Designing a minibinder against a fungal BTB domain protein

The target is a BTB domain-containing protein from Aureobasidium pullulans, and the sequence shown may be just one domain of it.

Target sequence: MPQPTCDTAAAWSLRITTKILGRTTGIIKVRSTDEDENDDEAFKGVIHKTLLCCYSKYYRAALQGAFAEASSRSIVLDLDPVSCNTLIGWLYSGKLPTGGRREQFFALYIFAGKTDMLALRRAIMTRVVGTKSDGLALPSFEKAALALNSLPQTSPLYRWLLDTYIHDWLPEYKAPEDVLPNGFLVDWVRGAAARSCEVMAGDCEKCPCCMFNACNYHS

Starting binder, 86 residues: QEDEDEEMDKIFQMLFEMALEALFMFREFMRDFKDHGDDGEDKEVLKQFWRAFMAFIDEALEYMEEFFEEHEDDDDDDDDKDDRRR

The site is a mostly helical stretch of the target from P176 to M200, together with loop residues such as W169, L170, P171 and E205. It mixes hydrophobic side chains with polar and charged ones. All structures and outcomes here are computed predictions that have not been tested by experiment.

Each variant is compared with the parent, meaning the best design so far. Replacements are always in the binder. The first parent is the starting design, which cannot be placed on the target with confidence.

What's the likely effect of F68→M, in the binder's second helix?

Result: Likely a gain in binding, and this variant becomes the parent. The binder now takes up a defined position, with M68 resting against target N182, G183 and V186. A flexible methionine may fit this surface more easily than a rigid ring, although there is no reliable earlier pose to compare.

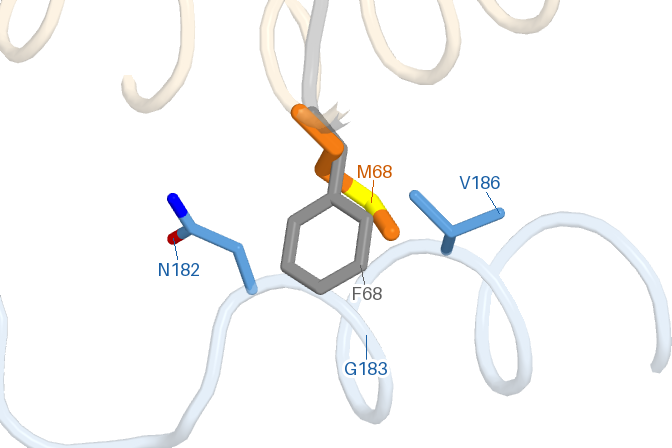
F68→M beside target N182, G183 and V186, with the old side chain in gray, the new one in orange and target residues in blue. Throughout, dashed lines are the polar contacts of just the one model drawn; only those that persist from model to model count as bonds in the text.

What happens to binding if we go with F16→M, in the first helix?

Result: It is predicted to improve, and M16 is carried forward. F16 touches target L185, W188 and V189, while methionine keeps only L185 and V189. Binder A19 also leaves V189. However, binder D9 gains a hydrogen bond to target N182, and binder Q13 reaches V179 and bonds to the backbone of L180. The slimmer side chain may let this end of the helix settle better.

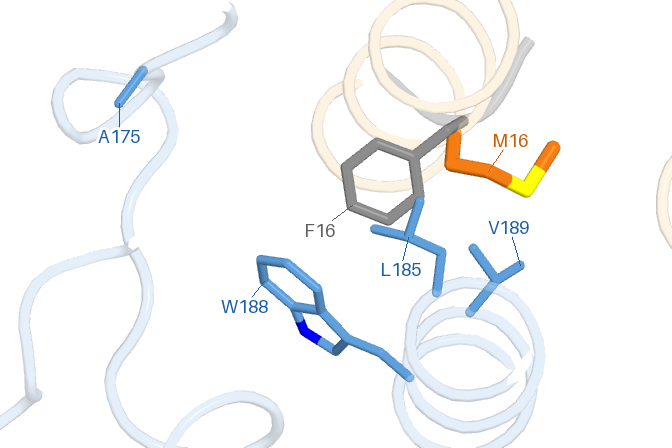
F16→M with target A175, L185, W188 and V189.

Is the interaction with the target likely to be reinforced by K10→R, in the first helix?

Result: No, it is likely left as is, and the parent keeps K10. Lysine only grazes target V179. Arginine lies against E177 and V179 and hydrogen-bonds to the backbone of P176, so added contacts alone do not guarantee a better design.

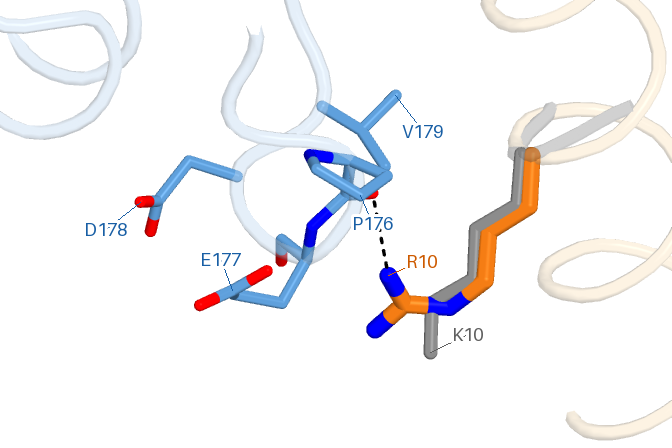
K10→R with target P176, E177, D178 and V179.

Does R27→V, further along the first helix, improve binding to the target?

Result: No, it is predicted to make binding worse, so R27 stays. Arginine hydrogen-bonds to target S196 and the backbone of A192, and lies along R195, S196 and V199. Valine retains only nonbonded contact with S196 and V199. Binder L23 also loses its backbone bond to S196, and binder R31 loses both V199 and its salt bridge to E205. Arginine's reach and hydrogen bonds seem to outweigh any repulsion from target R195.

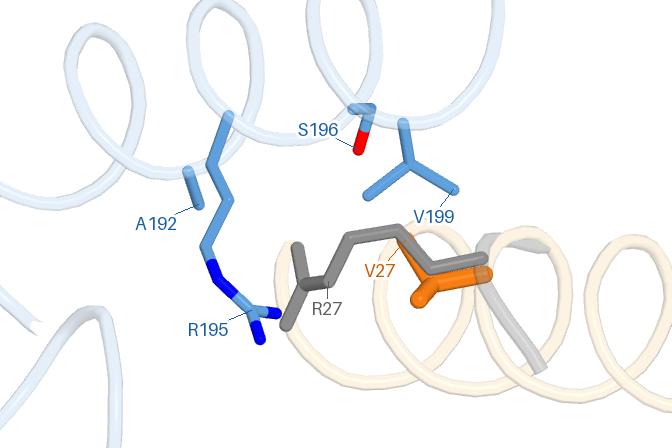
R27→V with target A192, R195, S196 and V199.

Is D82→F, in the binder's third helix, likely to strengthen binding?

Result: No, it is probably neutral, and the parent is unchanged. Neither aspartate nor phenylalanine makes lasting contact with the target, so the ring has no evident partner.

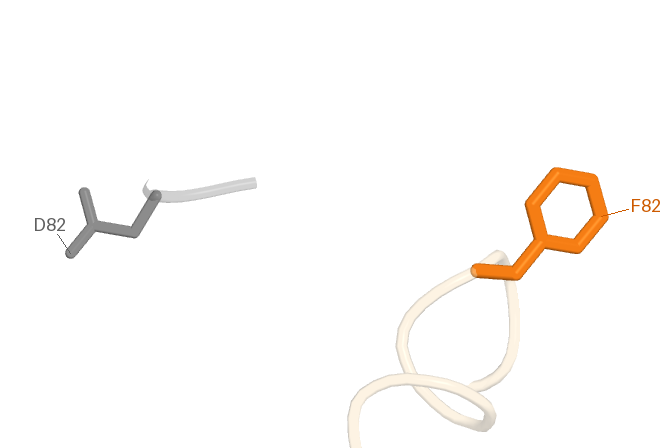
D82→F, with the old binder laid onto the new pose and no target residue near enough to draw.

What's the likely effect of D82→W at the same position?

Result: Likely no real change, so D82 remains. Unlike aspartate, the large tryptophan reaches target P152. That residue lies outside the main site, and touching it appears to add little.

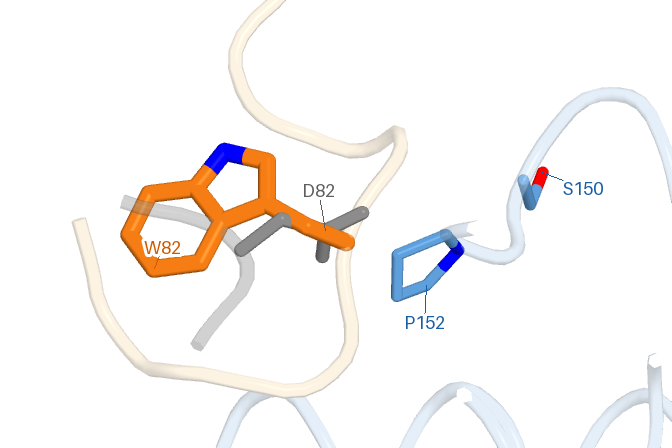
D82→W near target S150 and P152, with the old binder laid onto the new pose.

What happens to binding if we go with K34→W, in the first helix?

Result: Predicted binding is roughly unchanged, and K34 stays. Lysine brushes target V199 and G202, whereas tryptophan sits against G202. Binder Q13 gains contact with P176 and binder E17 bonds to the backbone of A175, but the L23 bond to target S196 and the R31 contact with target V199 disappear. These shifts may cancel out.

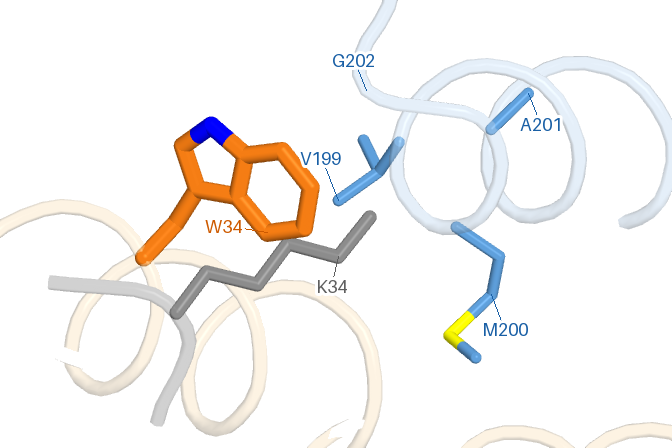
K34→W with target V199, M200, A201 and G202.

Is the interaction likely to be reinforced by M16→L?

Result: No, it is likely undermined, and the parent keeps M16. Both side chains meet target L185 and V189, but with leucine, binder Q13 loses V179 and binder E21 loses P171. Methionine has now outdone both an aromatic ring and a branched chain here, which suggests that its unbranched, adaptable shape helps seat the helix.

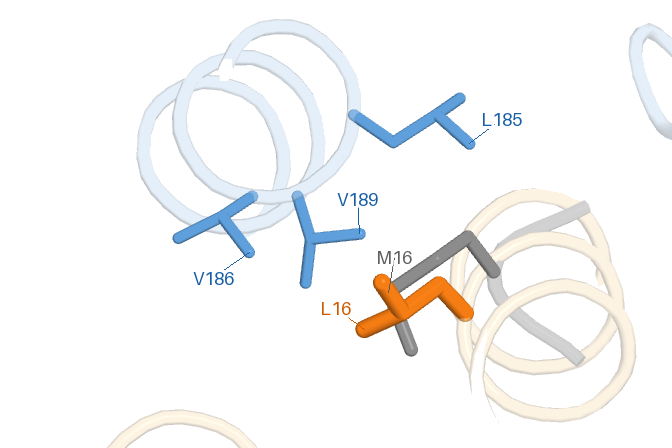
M16→L with target L185, V186 and V189.

Does R86→M, at the binder's very end, improve binding?

Result: No, it is modelled as roughly neutral and is not kept. This loop residue has no consistent contact with the target in either form, which probably explains why removing its charge matters so little.

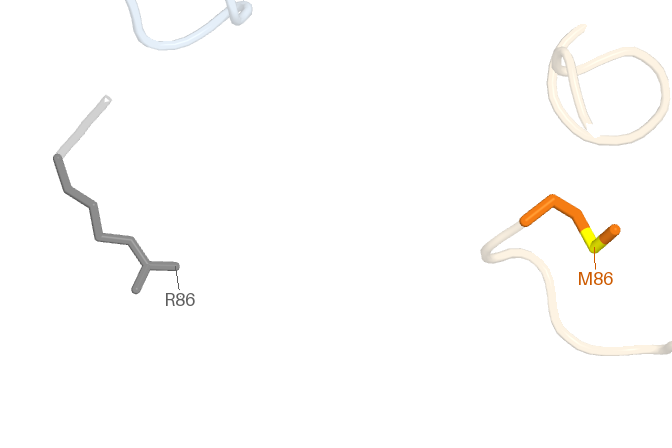
R86→M, with the old binder laid onto the new pose and no target residue within drawing range.

Is W50→F, in the second helix, likely to strengthen binding?

Result: Yes, likely, and F50 joins the parent. Both rings cover target S196, C197 and M200. Nearby, binder M30 moves from target M200 to V199, and binder R31 leaves V199. The smaller ring may fit this patch more comfortably, but the contacts give no clear reason for the gain.

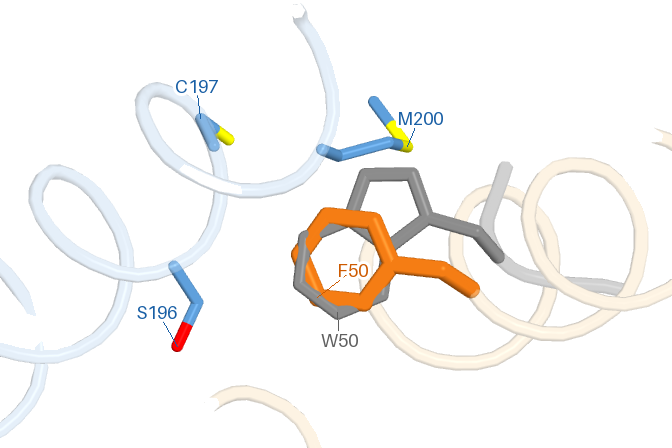
W50→F with target S196, C197 and M200.

What's the likely effect of M14→I, in the first helix?

Result: Likely no real change, and the parent retains M14. Methionine and isoleucine each just skim target P176, so shape seems unimportant at this fringe of the interface.

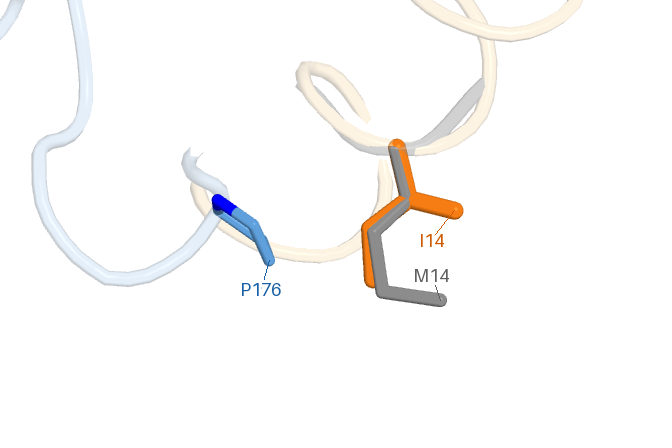
M14→I next to target P176.

What happens to binding if we go with F12→W, L20→F, R31→M and F50→V together?

Result: Predicted binding gets far weaker, and none of these is kept. The binder can no longer be placed reliably. In the parent, F12 touches target N182, L185 and V186, and L20 nestles against W169, W188 and V189. R31 forms a salt bridge with target E205, and F50 covers S196, C197 and M200.

Larger rings at 12 and 20 could crowd the interface, methionine cannot form the salt bridge, and valine could leave a gap at 50. Because they arrive together, no single replacement can be blamed.

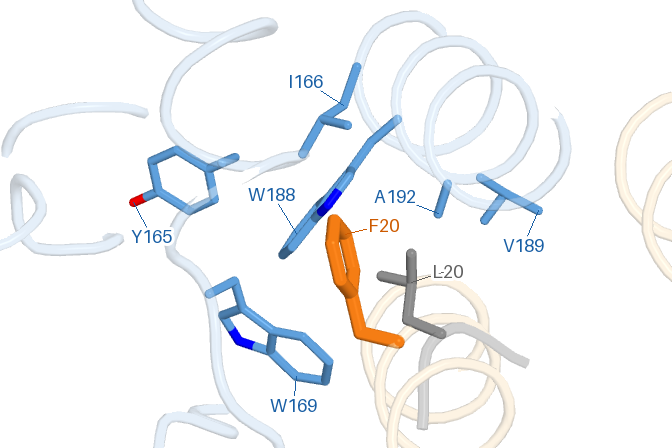
L20→F among target Y165, I166, W169, W188, V189 and A192, with the variant laid onto the parent's pose.

Is the interaction likely to be reinforced by E21→W, in the first helix?

Result: No, it is likely left as is, and E21 stays. Glutamate touches target P171 and forms a salt bridge with K174, while tryptophan keeps only P171. Either the ring compensates or the salt bridge contributes little.

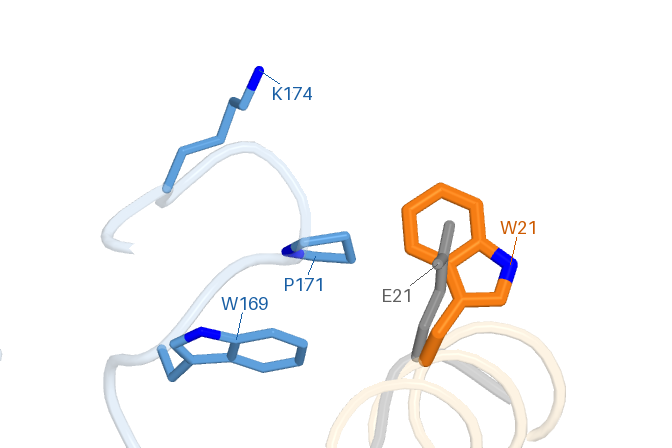
E21→W with target W169, P171 and K174.

Does Q13→R, in the first helix, improve binding?

Result: Yes, in the prediction it does, and R13 is carried forward. Glutamine touches target F141, V179 and L185 and hydrogen-bonds to the backbone at A175, D178 and L180. Arginine gives up F141, A175 and V179, but lies against D178 and adds a hydrogen bond to N182. Its long, positive side chain plausibly suits this acidic stretch with accessible backbone oxygens.

Elsewhere, binder E17 gains contact with target P176, and binder M30 and L46 with M200. Binder F12 leaves L185, and E21 loses its salt bridge to K174.

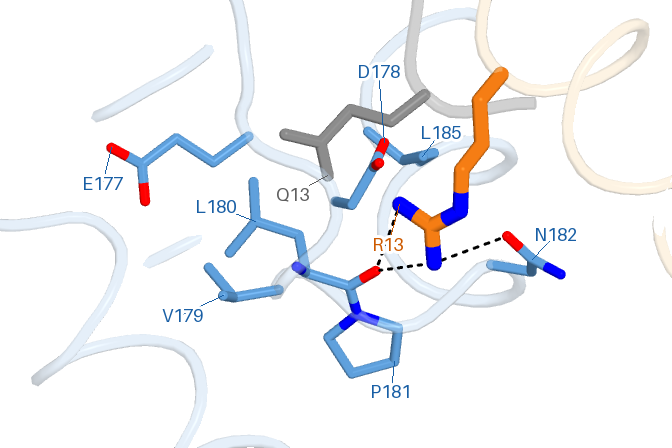
Q13→R with target E177, D178, V179, L180, P181, N182 and L185.

Is the combination of D9→N, M14→I, E17→R and M30→H, all in the first helix, likely to strengthen binding?

Result: Yes, likely, and all four enter the parent. E17 sits close to target D178, which shares its negative charge, whereas R17 keeps the P176 contact and forms a salt bridge with E177. H30 touches target V199 and M200 as methionine does, and adds a hydrogen bond to the V199 backbone. N9 preserves the bond to target N182, and I14 only brushes E177.

Binder R13 shifts from target D178 to E177, and binder M54 and M64 gain C197 and V186, respectively. F12 leaves target V186, and R27 loses its bond to A192. Better charge matching is a plausible cause of the gain, but no replacement is isolated here, and M14→I alone was neutral in an earlier parent.

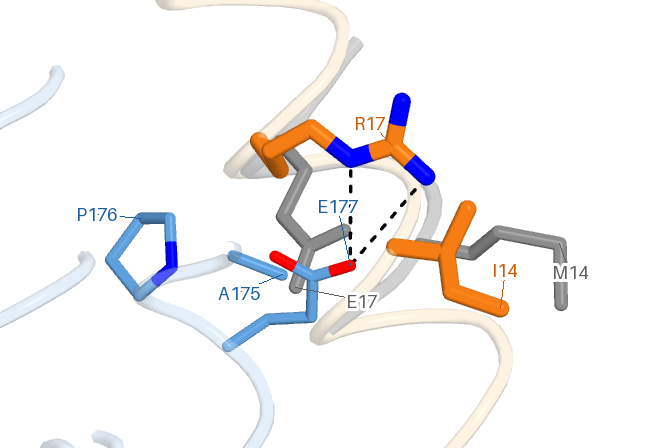
E17→R and M14→I with target A175, P176 and E177.

What's the likely effect of N9→R?

Result: Likely a loss in binding, so N9 stays. Asparagine hydrogen-bonds to target N182, as aspartate did before it, while arginine makes only glancing contact. A short polar side chain seems to match this distance better.

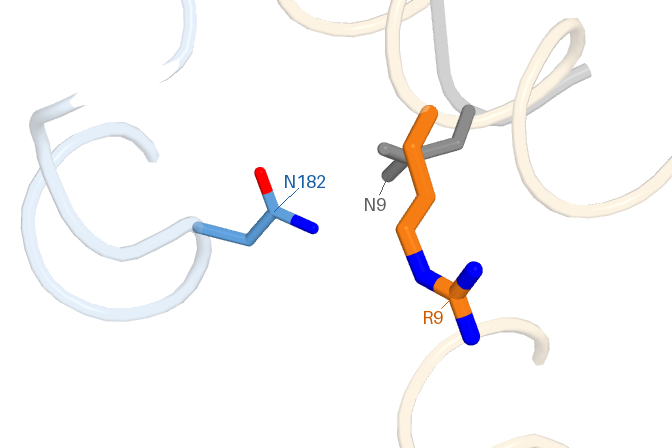
N9→R beside target N182.

What happens to binding if we go with E28→R, in the first helix?

Result: It is predicted to stay about the same, and E28 remains. Neither side chain engages the target steadily, so the reversed charge has little to act on.

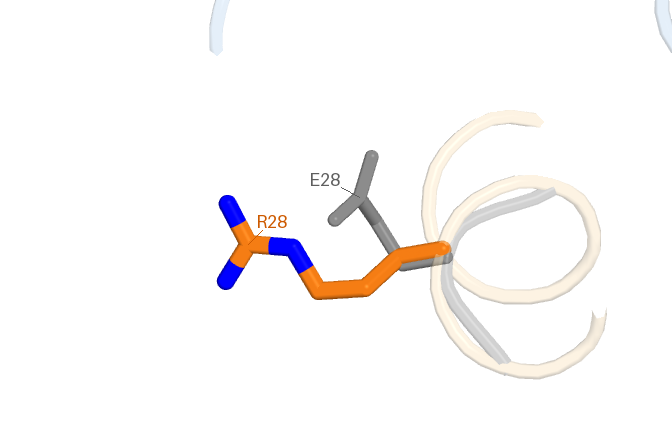
E28→R, with no target residue close enough to show.

The best design overall carries D9→N, Q13→R, M14→I, F16→M, E17→R, M30→H, W50→F and F68→M. It is predicted to bind far better than the start, and its modelled interface is confident.

Final binder: QEDEDEEMNKIFRILMRMALEALFMFREFHRDFKDHGDDGEDKEVLKQFFRAFMAFIDEALEYMEEFMEEHEDDDDDDDDKDDRRR

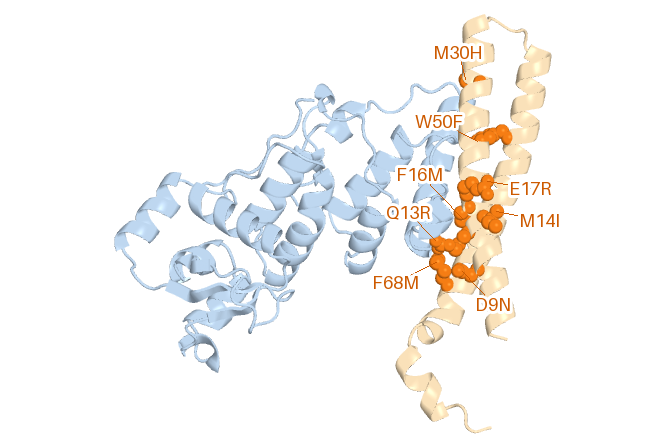
The final complex, with the target in pale blue, the binder in pale orange and side chains that differ from the start as orange spheres.

So what does this target want from a binder? The predictions favor two helices that lay hydrophobic side chains along the site. From the binder's first helix, M16, A19, L20, L23 and F24 cover target L185, W188, V189, A192, A193 and the W169 to P171 loop. From the second, L61, M64 and M68 gather around target N182, G183 and V186, while L46, F50 and M54 meet the region around C197 and M200. Fit appears to count for more than bulk, with methionine preferred at 16 and 68, and phenylalanine over tryptophan at 50.

Around this core, the predictions favor a short polar residue at binder position 9 for target N182, arginine at 13 for the backbone near L180, and arginine at 27 for S196. Binder R17 and H30 appear well matched to target E177 and V199, though they were only tried in a group. Binder R31 and E65 add salt bridges to target E205 and R190.

The predictions argue against leucine at 16, valine at 27, arginine at 9, and the combined replacement of F12, L20, R31 and F50 tried here. The replacements at peripheral binder positions 10, 14, 21 and 34, and at 28, 82 and 86 away from the site, offer little predicted benefit on their own.